Scientist: The target is an LtfC/p132/Gp6 beta-sandwich domain-containing protein from Actinomycetes: MTDIRRPTPTGNLNLPTVGDFTVSYEFSDGSDFPSAAELYFLIGRASGPQTRWDFTINGGVATLKIESEAVAQVKPQTPFWLMLGDLSTSPSTELEILTGRVKKVNANG

The starting binder is a nanobody, numbered sequentially along its chain: QVQLQESGGGLVQAGGSLRLSCTTSGFTDNNYTISWFRQAPGEEREFVGEILALFGLTRYADSVKGRFTISRDNAKNTFYLQMNSLKTEDTAVYYCARGRPLFSPSYDEEDYDPWGQGTQVTVSS

Predicted structure:
């Protein structure tokens, strides 16, 4: 049986130890997100319960705000995926944009 | 070996524009970010913005949002930082770095390897 290798993990999800988490993304070429797109974090082991945090997409900008209470519940070293889905296909197309582990950081930058 | 080199710094009047380049070599895939940082004299390094190379997704520090944009050339070996509406407080040495952190203005310098040598941008009034 041949294993299919996953892409190399490329980052951390840096969540504040206190406070809200906010982030916005846009494409470098100025493109809009696809009209049936969704962008979201999956947080938690793939074999167990996962938390899903969905971006709000407006044209070319995807914005996420997660309140401090929900942020505080996520433990350090929890695996995460940033997923881009295209719901215009059947079945829908899902892409892993980024994966890695949660890191808790102080708000000083 | 993996290397980054910045270029395009210089002296510019406030309100002007400047484009920095970050030329990459030795990269074997697109599973990384290219992040721009800056450091003014006597200050700590400050995150400016970054691009996830594989998908072209960008984000920016609030201080530069709407004025700076990051892009990549068609040959995919050079990343640009386009700086518009420059202010004197944008004066700094600008660095590009390869990293994995994508989702916070807070950063850990250990998460970035390699770093470029830096290019000076000076904005005069």
């Amino acid at each position: 049986m041949t294993d299919i290798r996953r892409p190399t993990p490329t980052g951390n999800l840096n969540l504040p130890t206190v406070g809200d988490f906010t982030v916005s993304y846009e494409f470098s070429d100025g493109s809009d997100f696809p009209s049936a797109a969704e962008l979201y974090f999956l947080i938690g082991r793939a074999s167990g319960p996962q938390t899903r945090w969905d971006f709000t997409i407006n044209g070319g900008v995807a914005t996420l705000k997660i309140e401090s209470e929900a942020v505080a519940q996520v433990k350090p070293q929890t695996p995460f995926w940033l997923m881009l889905g295209d719901l215009s296909t059947s079945p829908s197309t899902e892409l892993e944009i980024l994966t890695g582990r949660v890191k808790k950081v102080n708000a000083n930058g | 070996q993996v290397q980054l080199q910045e270029s395009g710094g210089g002296l510019v009047q406030a309100g002007g524009s400047l484009r920095l380049s970050c030329t990459t070599s030795g990269f074997t895939d697109n599973n990384y970010t290219i992040s721009w940082f800056r450091q003014a004299p006597g200050e700590e390094r400050e995150f400016v913005g970054e691009i996830l190379a594989l998908f072209g997704l960008t984000r920016y520090a609030d201080s530069v949002k709407g004025r700076f944009t990051i892009s990549r050339d068609n040959a995919k070996n050079t990343f640009y930082l386009q700086m518009n509406s420059l202010k004197t407080e944008d004066t700094a040495v600008y660095y590009c770095a390869r990293g994995r952190p994508l989702f916070s203005p807070s950063y850990d310098e250990e998460d970035y390897d390699p770093w470029g040598q830096g290019t000076q941008v000076t904005v005069s009034s």

Where does it sit?

Colleague: Against the target's strands, where polar Asn12, Asn14 and Glu26 accompany hydrophobic Tyr25, Leu82, Ile97 and Leu98, with Pro9 and Ser28 in nearby loops. Every structure and outcome we discuss is a model prediction rather than a measurement.

Scientist: Would you rate Asn31→Phe, in CDR1, as positive, negative or null for affinity?

Colleague: Negative, by prediction. Asn31 has no steady contact, and phenylalanine rests against target Pro9. However, the binder's Arg100, Leu102 and Asp111 lose contacts with target Thr10, Leu98 and Asn12, respectively, which may outweigh that gain. The starting design remains the parent, our best so far.

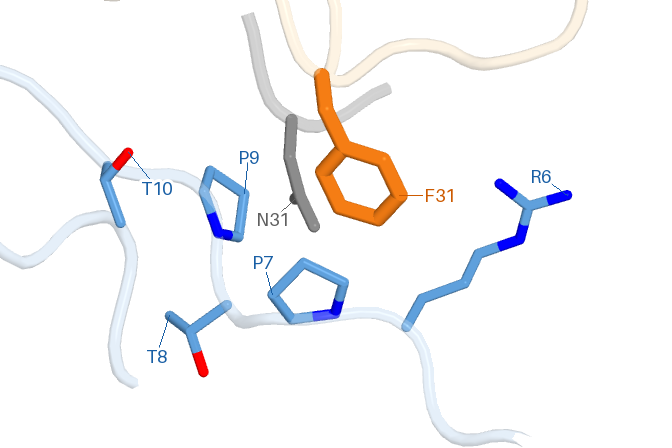
Asn31→Phe beside target Arg6 through Thr10, with the old side chain gray, the new one orange and target residues blue. Throughout, dashed lines are the polar contacts of just the one model drawn; the text goes by what most predictions agree on, which may be fewer bonds.

Scientist: Is the CDR2 variant Gly56→Gln worth synthesizing for tighter binding?

Colleague: Probably not; predicted binding looks unchanged, so the parent stays. Glutamine keeps glycine's backbone pairing with target Ser28 and hydrogen-bonds to it through the side chain. Elsewhere, gains and losses may cancel: at target Asn12, for example, binder Pro101 gains a hydrogen bond while binder Asp111 loses its own.

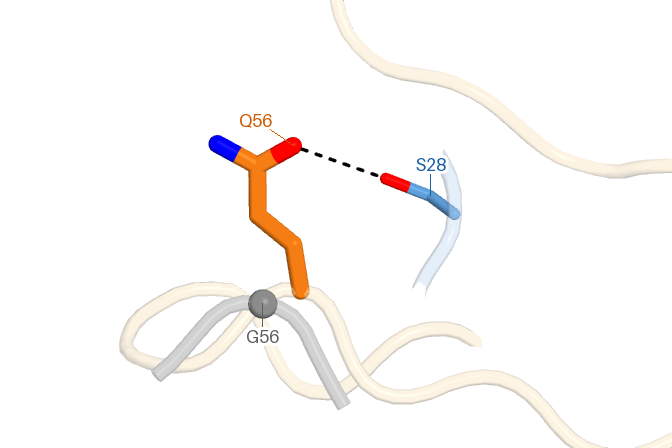
Gly56→Gln with target Ser28.

Scientist: If Thr58→Tyr were adopted in CDR2, would it be worth keeping?

Colleague: No, predicted binding declines sharply. Threonine hydrogen-bonds to the backbone of target Glu26 through both backbone and side chain, and lies against target Ser28. The variant cannot be placed reliably, so its contacts are unknown. Plausibly, a long aromatic cannot put its hydroxyl where threonine does.

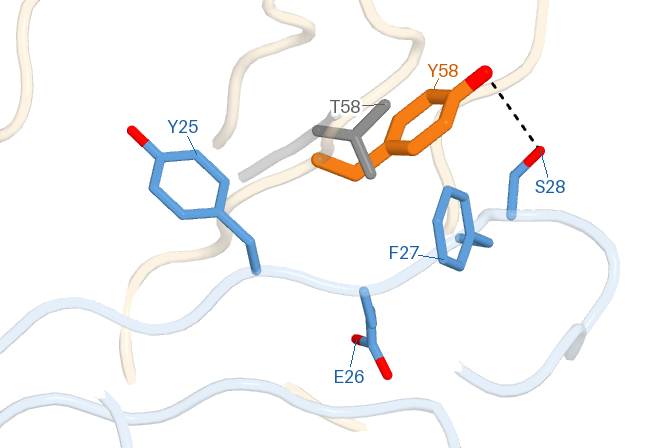
Thr58→Tyr with target Tyr25, Glu26, Phe27 and Ser28.

Scientist: How do you rate Leu52→Gln, also in CDR2?

Colleague: Strongly negative, in the prediction. Leucine only grazes target Ile97, glutamine finds no steady partner, and binder Gly56 loses a hydrogen bond to target Ser28. Those small changes hardly explain the drop, though a polar amide may be costly beside a hydrophobic surface.

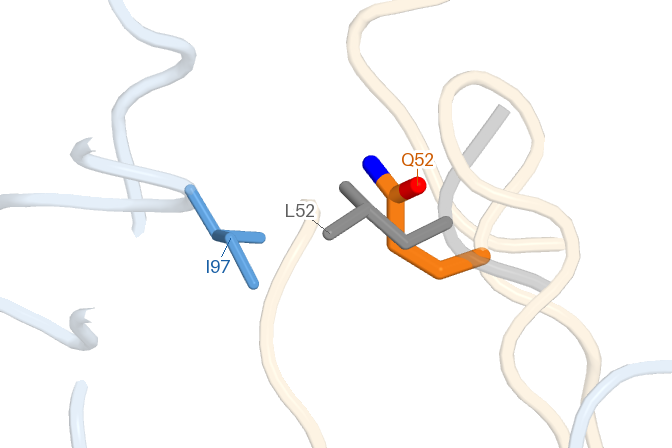
Leu52→Gln with target Ile97.

Scientist: Is Gly56→Ser worth making?

Colleague: Probably not; modelled binding is about the same. The backbone pairing with target Ser28 survives, glycine's additional hydrogen bond to that residue goes, and the new hydroxyl finds no partner. Glycine stays.

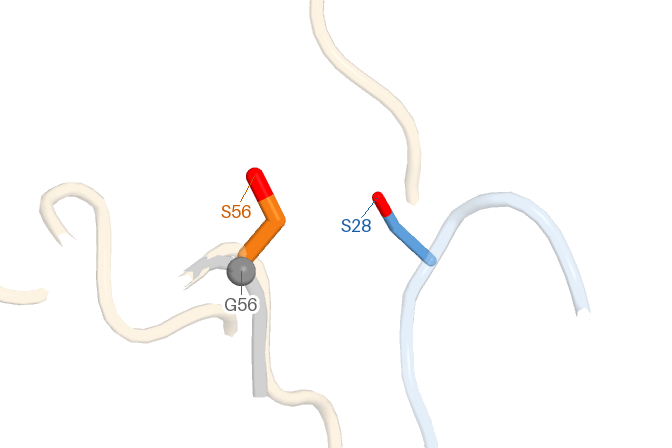
Gly56→Ser with target Ser28.

Scientist: Would Phe55→Tyr, in CDR2, be worth keeping?

Colleague: Yes, predicted binding improves, and this variant becomes the parent. The ring still lies against target Leu95 and Ile97, and tyrosine adds contact with target Pro9 and a hydrogen bond to the backbone of target Glu96. Binder Leu52 and Leu54 also reach that proline, although binder Leu57 leaves target Phe33. The hydroxyl probably supplies a polar anchor while preserving aromatic packing.

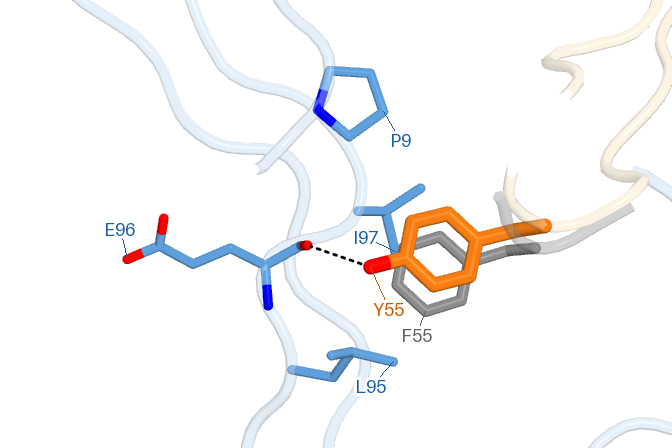
Phe55→Tyr with target Pro9, Leu95, Glu96 and Ile97.

Scientist: Is Leu102→Ser, in CDR3, positive, negative or null?

Colleague: Null is the prediction, so leucine stays. In this parent it only brushes target Asn12 and Asn14, and serine does likewise. Binder Tyr55 gains a hydrogen bond to the backbone of target Ile97, perhaps offset by lost packing at target Pro9 and Leu95.

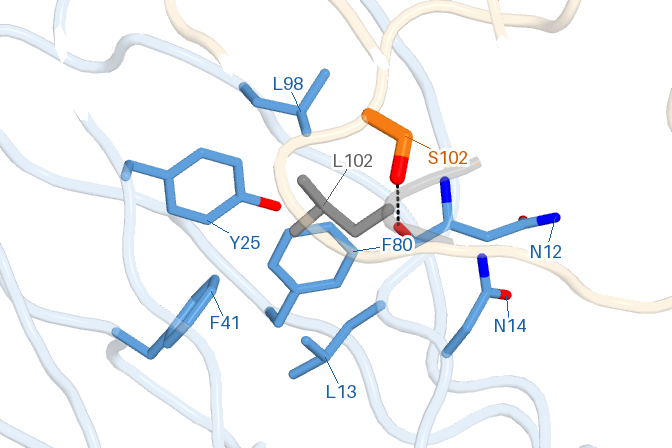
Leu102→Ser with target residues including Asn12, Asn14, Tyr25 and Leu98.

Scientist: Does the CDR3 variant Glu109→Pro merit synthesis?

Colleague: Probably not; computed binding hardly moves. Neither residue touches the target steadily, which may be why removing the charge and restricting the backbone matter so little. The parent is unchanged.

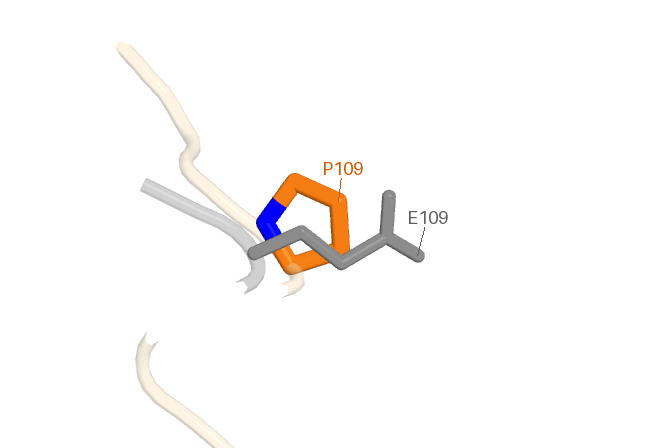
Glu109→Pro, with no target residue close enough to draw.

Scientist: If Leu52→Trp were adopted, should it stay?

Colleague: Yes, binding is expected to improve, making this the new parent. Leucine touches target Pro9, whereas tryptophan reaches target Leu82 and Leu98. Its broad ring probably covers this hydrophobic patch as neither leucine nor polar glutamine can. Binder Tyr55 also trades packing against target Leu95 for a hydrogen bond to the backbone of target Ile97.

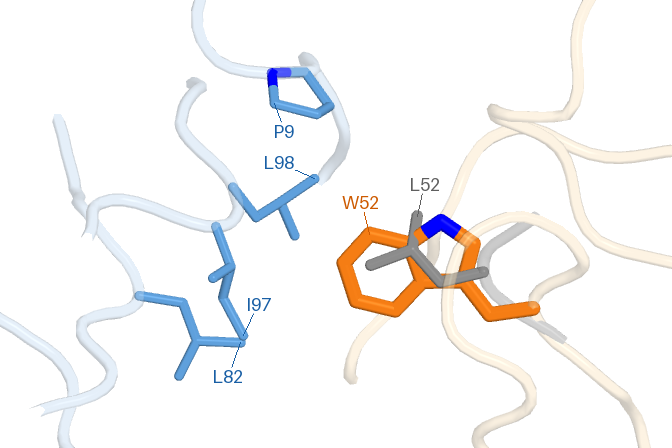
Leu52→Trp with target Pro9, Leu82, Ile97 and Leu98.

Scientist: What is your rating for Trp52→Arg?

Colleague: Strongly negative for predicted affinity, so tryptophan stays. The mutation removes the ring lying on target Leu82 and Leu98, and no dependable bound arrangement emerges. Burying a charge against leucines is probably costly, consistent with glutamine's result here.

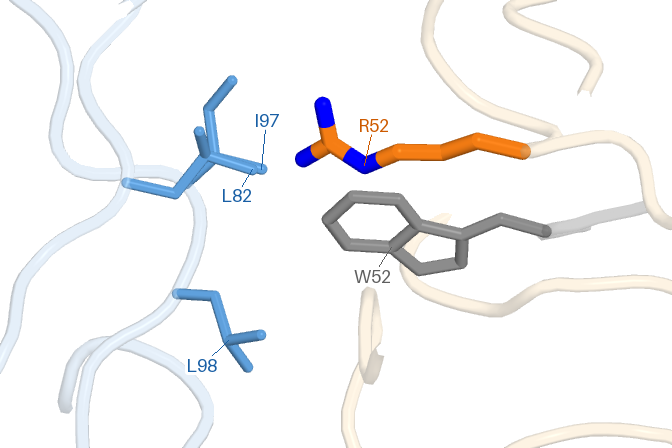
Trp52→Arg with target Leu82, Ile97 and Leu98.

Scientist: Is Leu102→Ser worth synthesizing on the current parent?

Colleague: Yes, likely worth it: predicted binding improves, and it becomes the parent. Leucine merely rests against target Asn14. Serine keeps that contact and adds backbone and side-chain hydrogen bonds to it, while binder Phe103 gains packing with target Asn12 and Phe80. A small hydroxyl side chain seems to suit this asparagine. The same mutation was neutral before Trp52, the only difference between those parents, so tryptophan may position the binder to let serine reach.

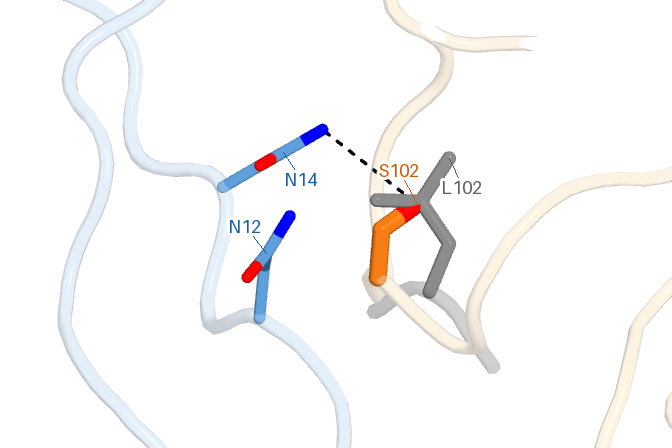
Leu102→Ser with target Asn12 and Asn14.

Scientist: Would Gly56→Ile be worth retaining?

Colleague: No, modelled binding falls steeply. Isoleucine keeps the backbone pairing with target Ser28 and touches target Asp29, but the additional bond to that serine goes, and binder Phe103 loses target Asn12 and Phe80. Since glutamine and serine were tolerated on an earlier parent, branching next to the backbone is a likelier problem than size alone.

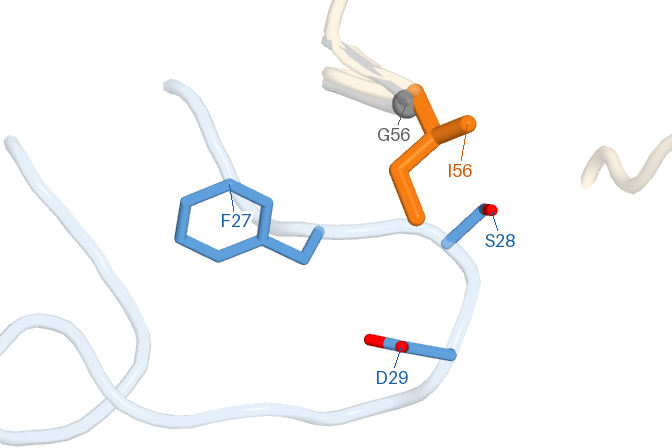
Gly56→Ile with target Phe27, Ser28 and Asp29.

Scientist: Positive, negative or null for Leu57→Phe, in CDR2?

Colleague: Negative, the prediction says, so leucine stays. Phenylalanine keeps leucine's contacts with target Tyr25 and Phe27 and adds target Phe33 and Ile97, while binder Arg59 and Phe103 gain hydrogen bonds to that tyrosine. But binder Trp52 leaves target Leu82, and binder Tyr55 and Gly56 lose hydrogen bonds to target Ile97 and Ser28. The larger ring may fit at its neighbours' expense.

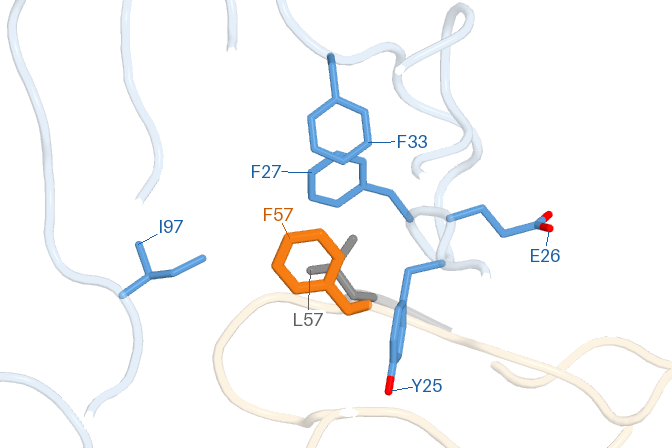
Leu57→Phe with target Tyr25, Phe27, Phe33 and Ile97.

Scientist: Is Gly56→Glu worth making for tighter binding?

Colleague: Probably not; expected binding is much the same, and the parent stands. Like glutamine, glutamate preserves the backbone pairing with target Ser28 and bonds to it through its side chain. It is unbranched near the backbone, which fits the reading of isoleucine.

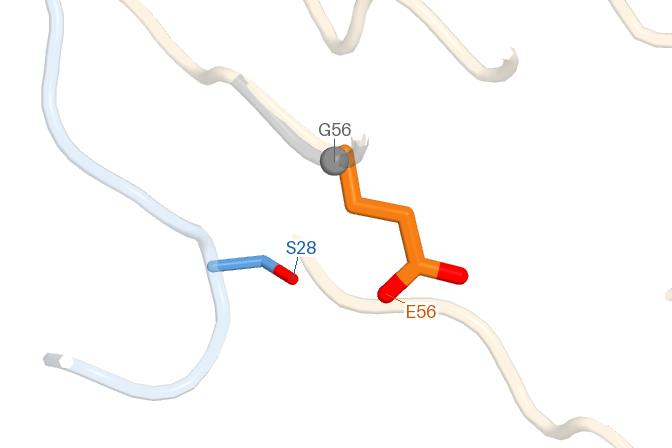
Gly56→Glu with target Ser28.

Scientist: If Tyr55→Asn were adopted, would you keep it?

Colleague: No, predicted binding drops greatly. Tyrosine lies against target Ile97 and bonds to its backbone, while asparagine only skims target Phe27. Binder Trp52 also loses target Leu82, and binder Phe103 loses target Asn12 and Phe21. A polar group apparently cannot replace the ring's reach and surface.

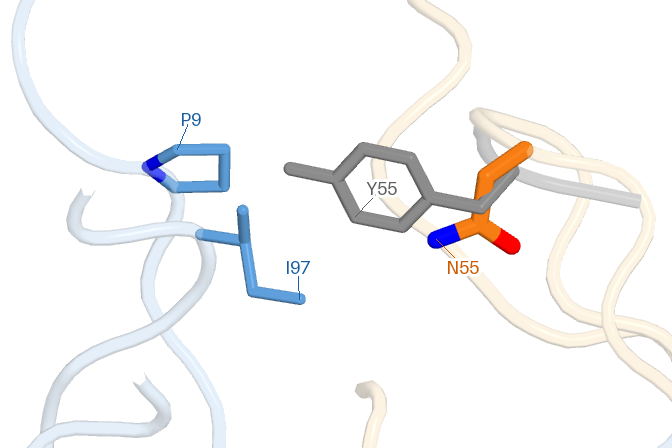
Tyr55→Asn with target Pro9 and Ile97.

Scientist: How does Asn31→Phe rate on this parent?

Colleague: Strongly negative, as computed, so asparagine stays. It now sits against target Pro9 and hydrogen-bonds to the backbone of target Thr10. Phenylalanine cannot make that bond and only grazes target Arg6, Pro7 and Pro9. Binder Leu54 also leaves that proline, and binder Ser104 loses its hydrogen bond to target Asn14. The penalty may be larger than before because asparagine now has contacts to lose.

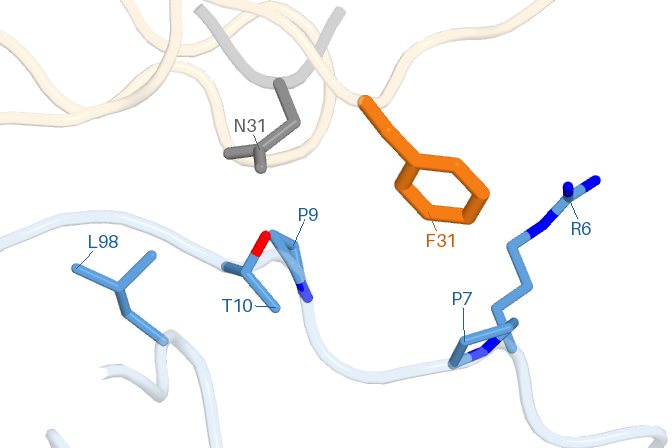
Asn31→Phe with target Arg6, Pro7, Pro9 and Thr10.

Scientist: Which design is best overall?

Colleague: The one carrying Phe55→Tyr, Leu52→Trp and Leu102→Ser. It is predicted to bind far better than the start, with a confidently modelled interface: QVQLQESGGGLVQAGGSLRLSCTTSGFTDNNYTISWFRQAPGEEREFVGEIWALYGLTRYADSVKGRFTISRDNAKNTFYLQMNSLKTEDTAVYYCARGRPSFSPSYDEEDYDPWGQGTQVTVSS

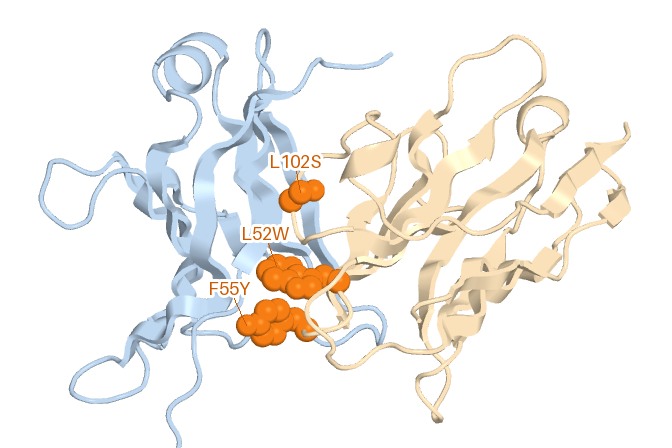
The final complex, with the target pale blue, the binder pale orange and its changed side chains, Trp52, Tyr55 and Ser102, as orange spheres.

Scientist: So what does this target want from a binder?

Colleague: The predictions favor aromatic packing beside hydrogen bonds to the target's strands. In CDR2, that means a large hydrophobic ring at 52 against target Leu82 and Leu98, tyrosine at 55 for target Ile97 and its backbone, leucine at 57, and threonine at 58 for the backbone of target Glu26. Small polar residues suit binder positions 31 and 102: asparagine for target Thr10 and, with Trp52 present, serine for target Asn14. Binder Phe103 sits among target Leu13, Phe21, Tyr25, Phe41 and Phe80, and binder Asp111 forms a salt bridge with target Lys103, though no variant tests either.

The predictions disfavor glutamine or arginine at binder position 52, losing the ring at 55, and the aromatics tried at 31, 57 and 58. Position 56 tolerates serine, glutamine and glutamate without benefit, but beta-branched isoleucine is best avoided there.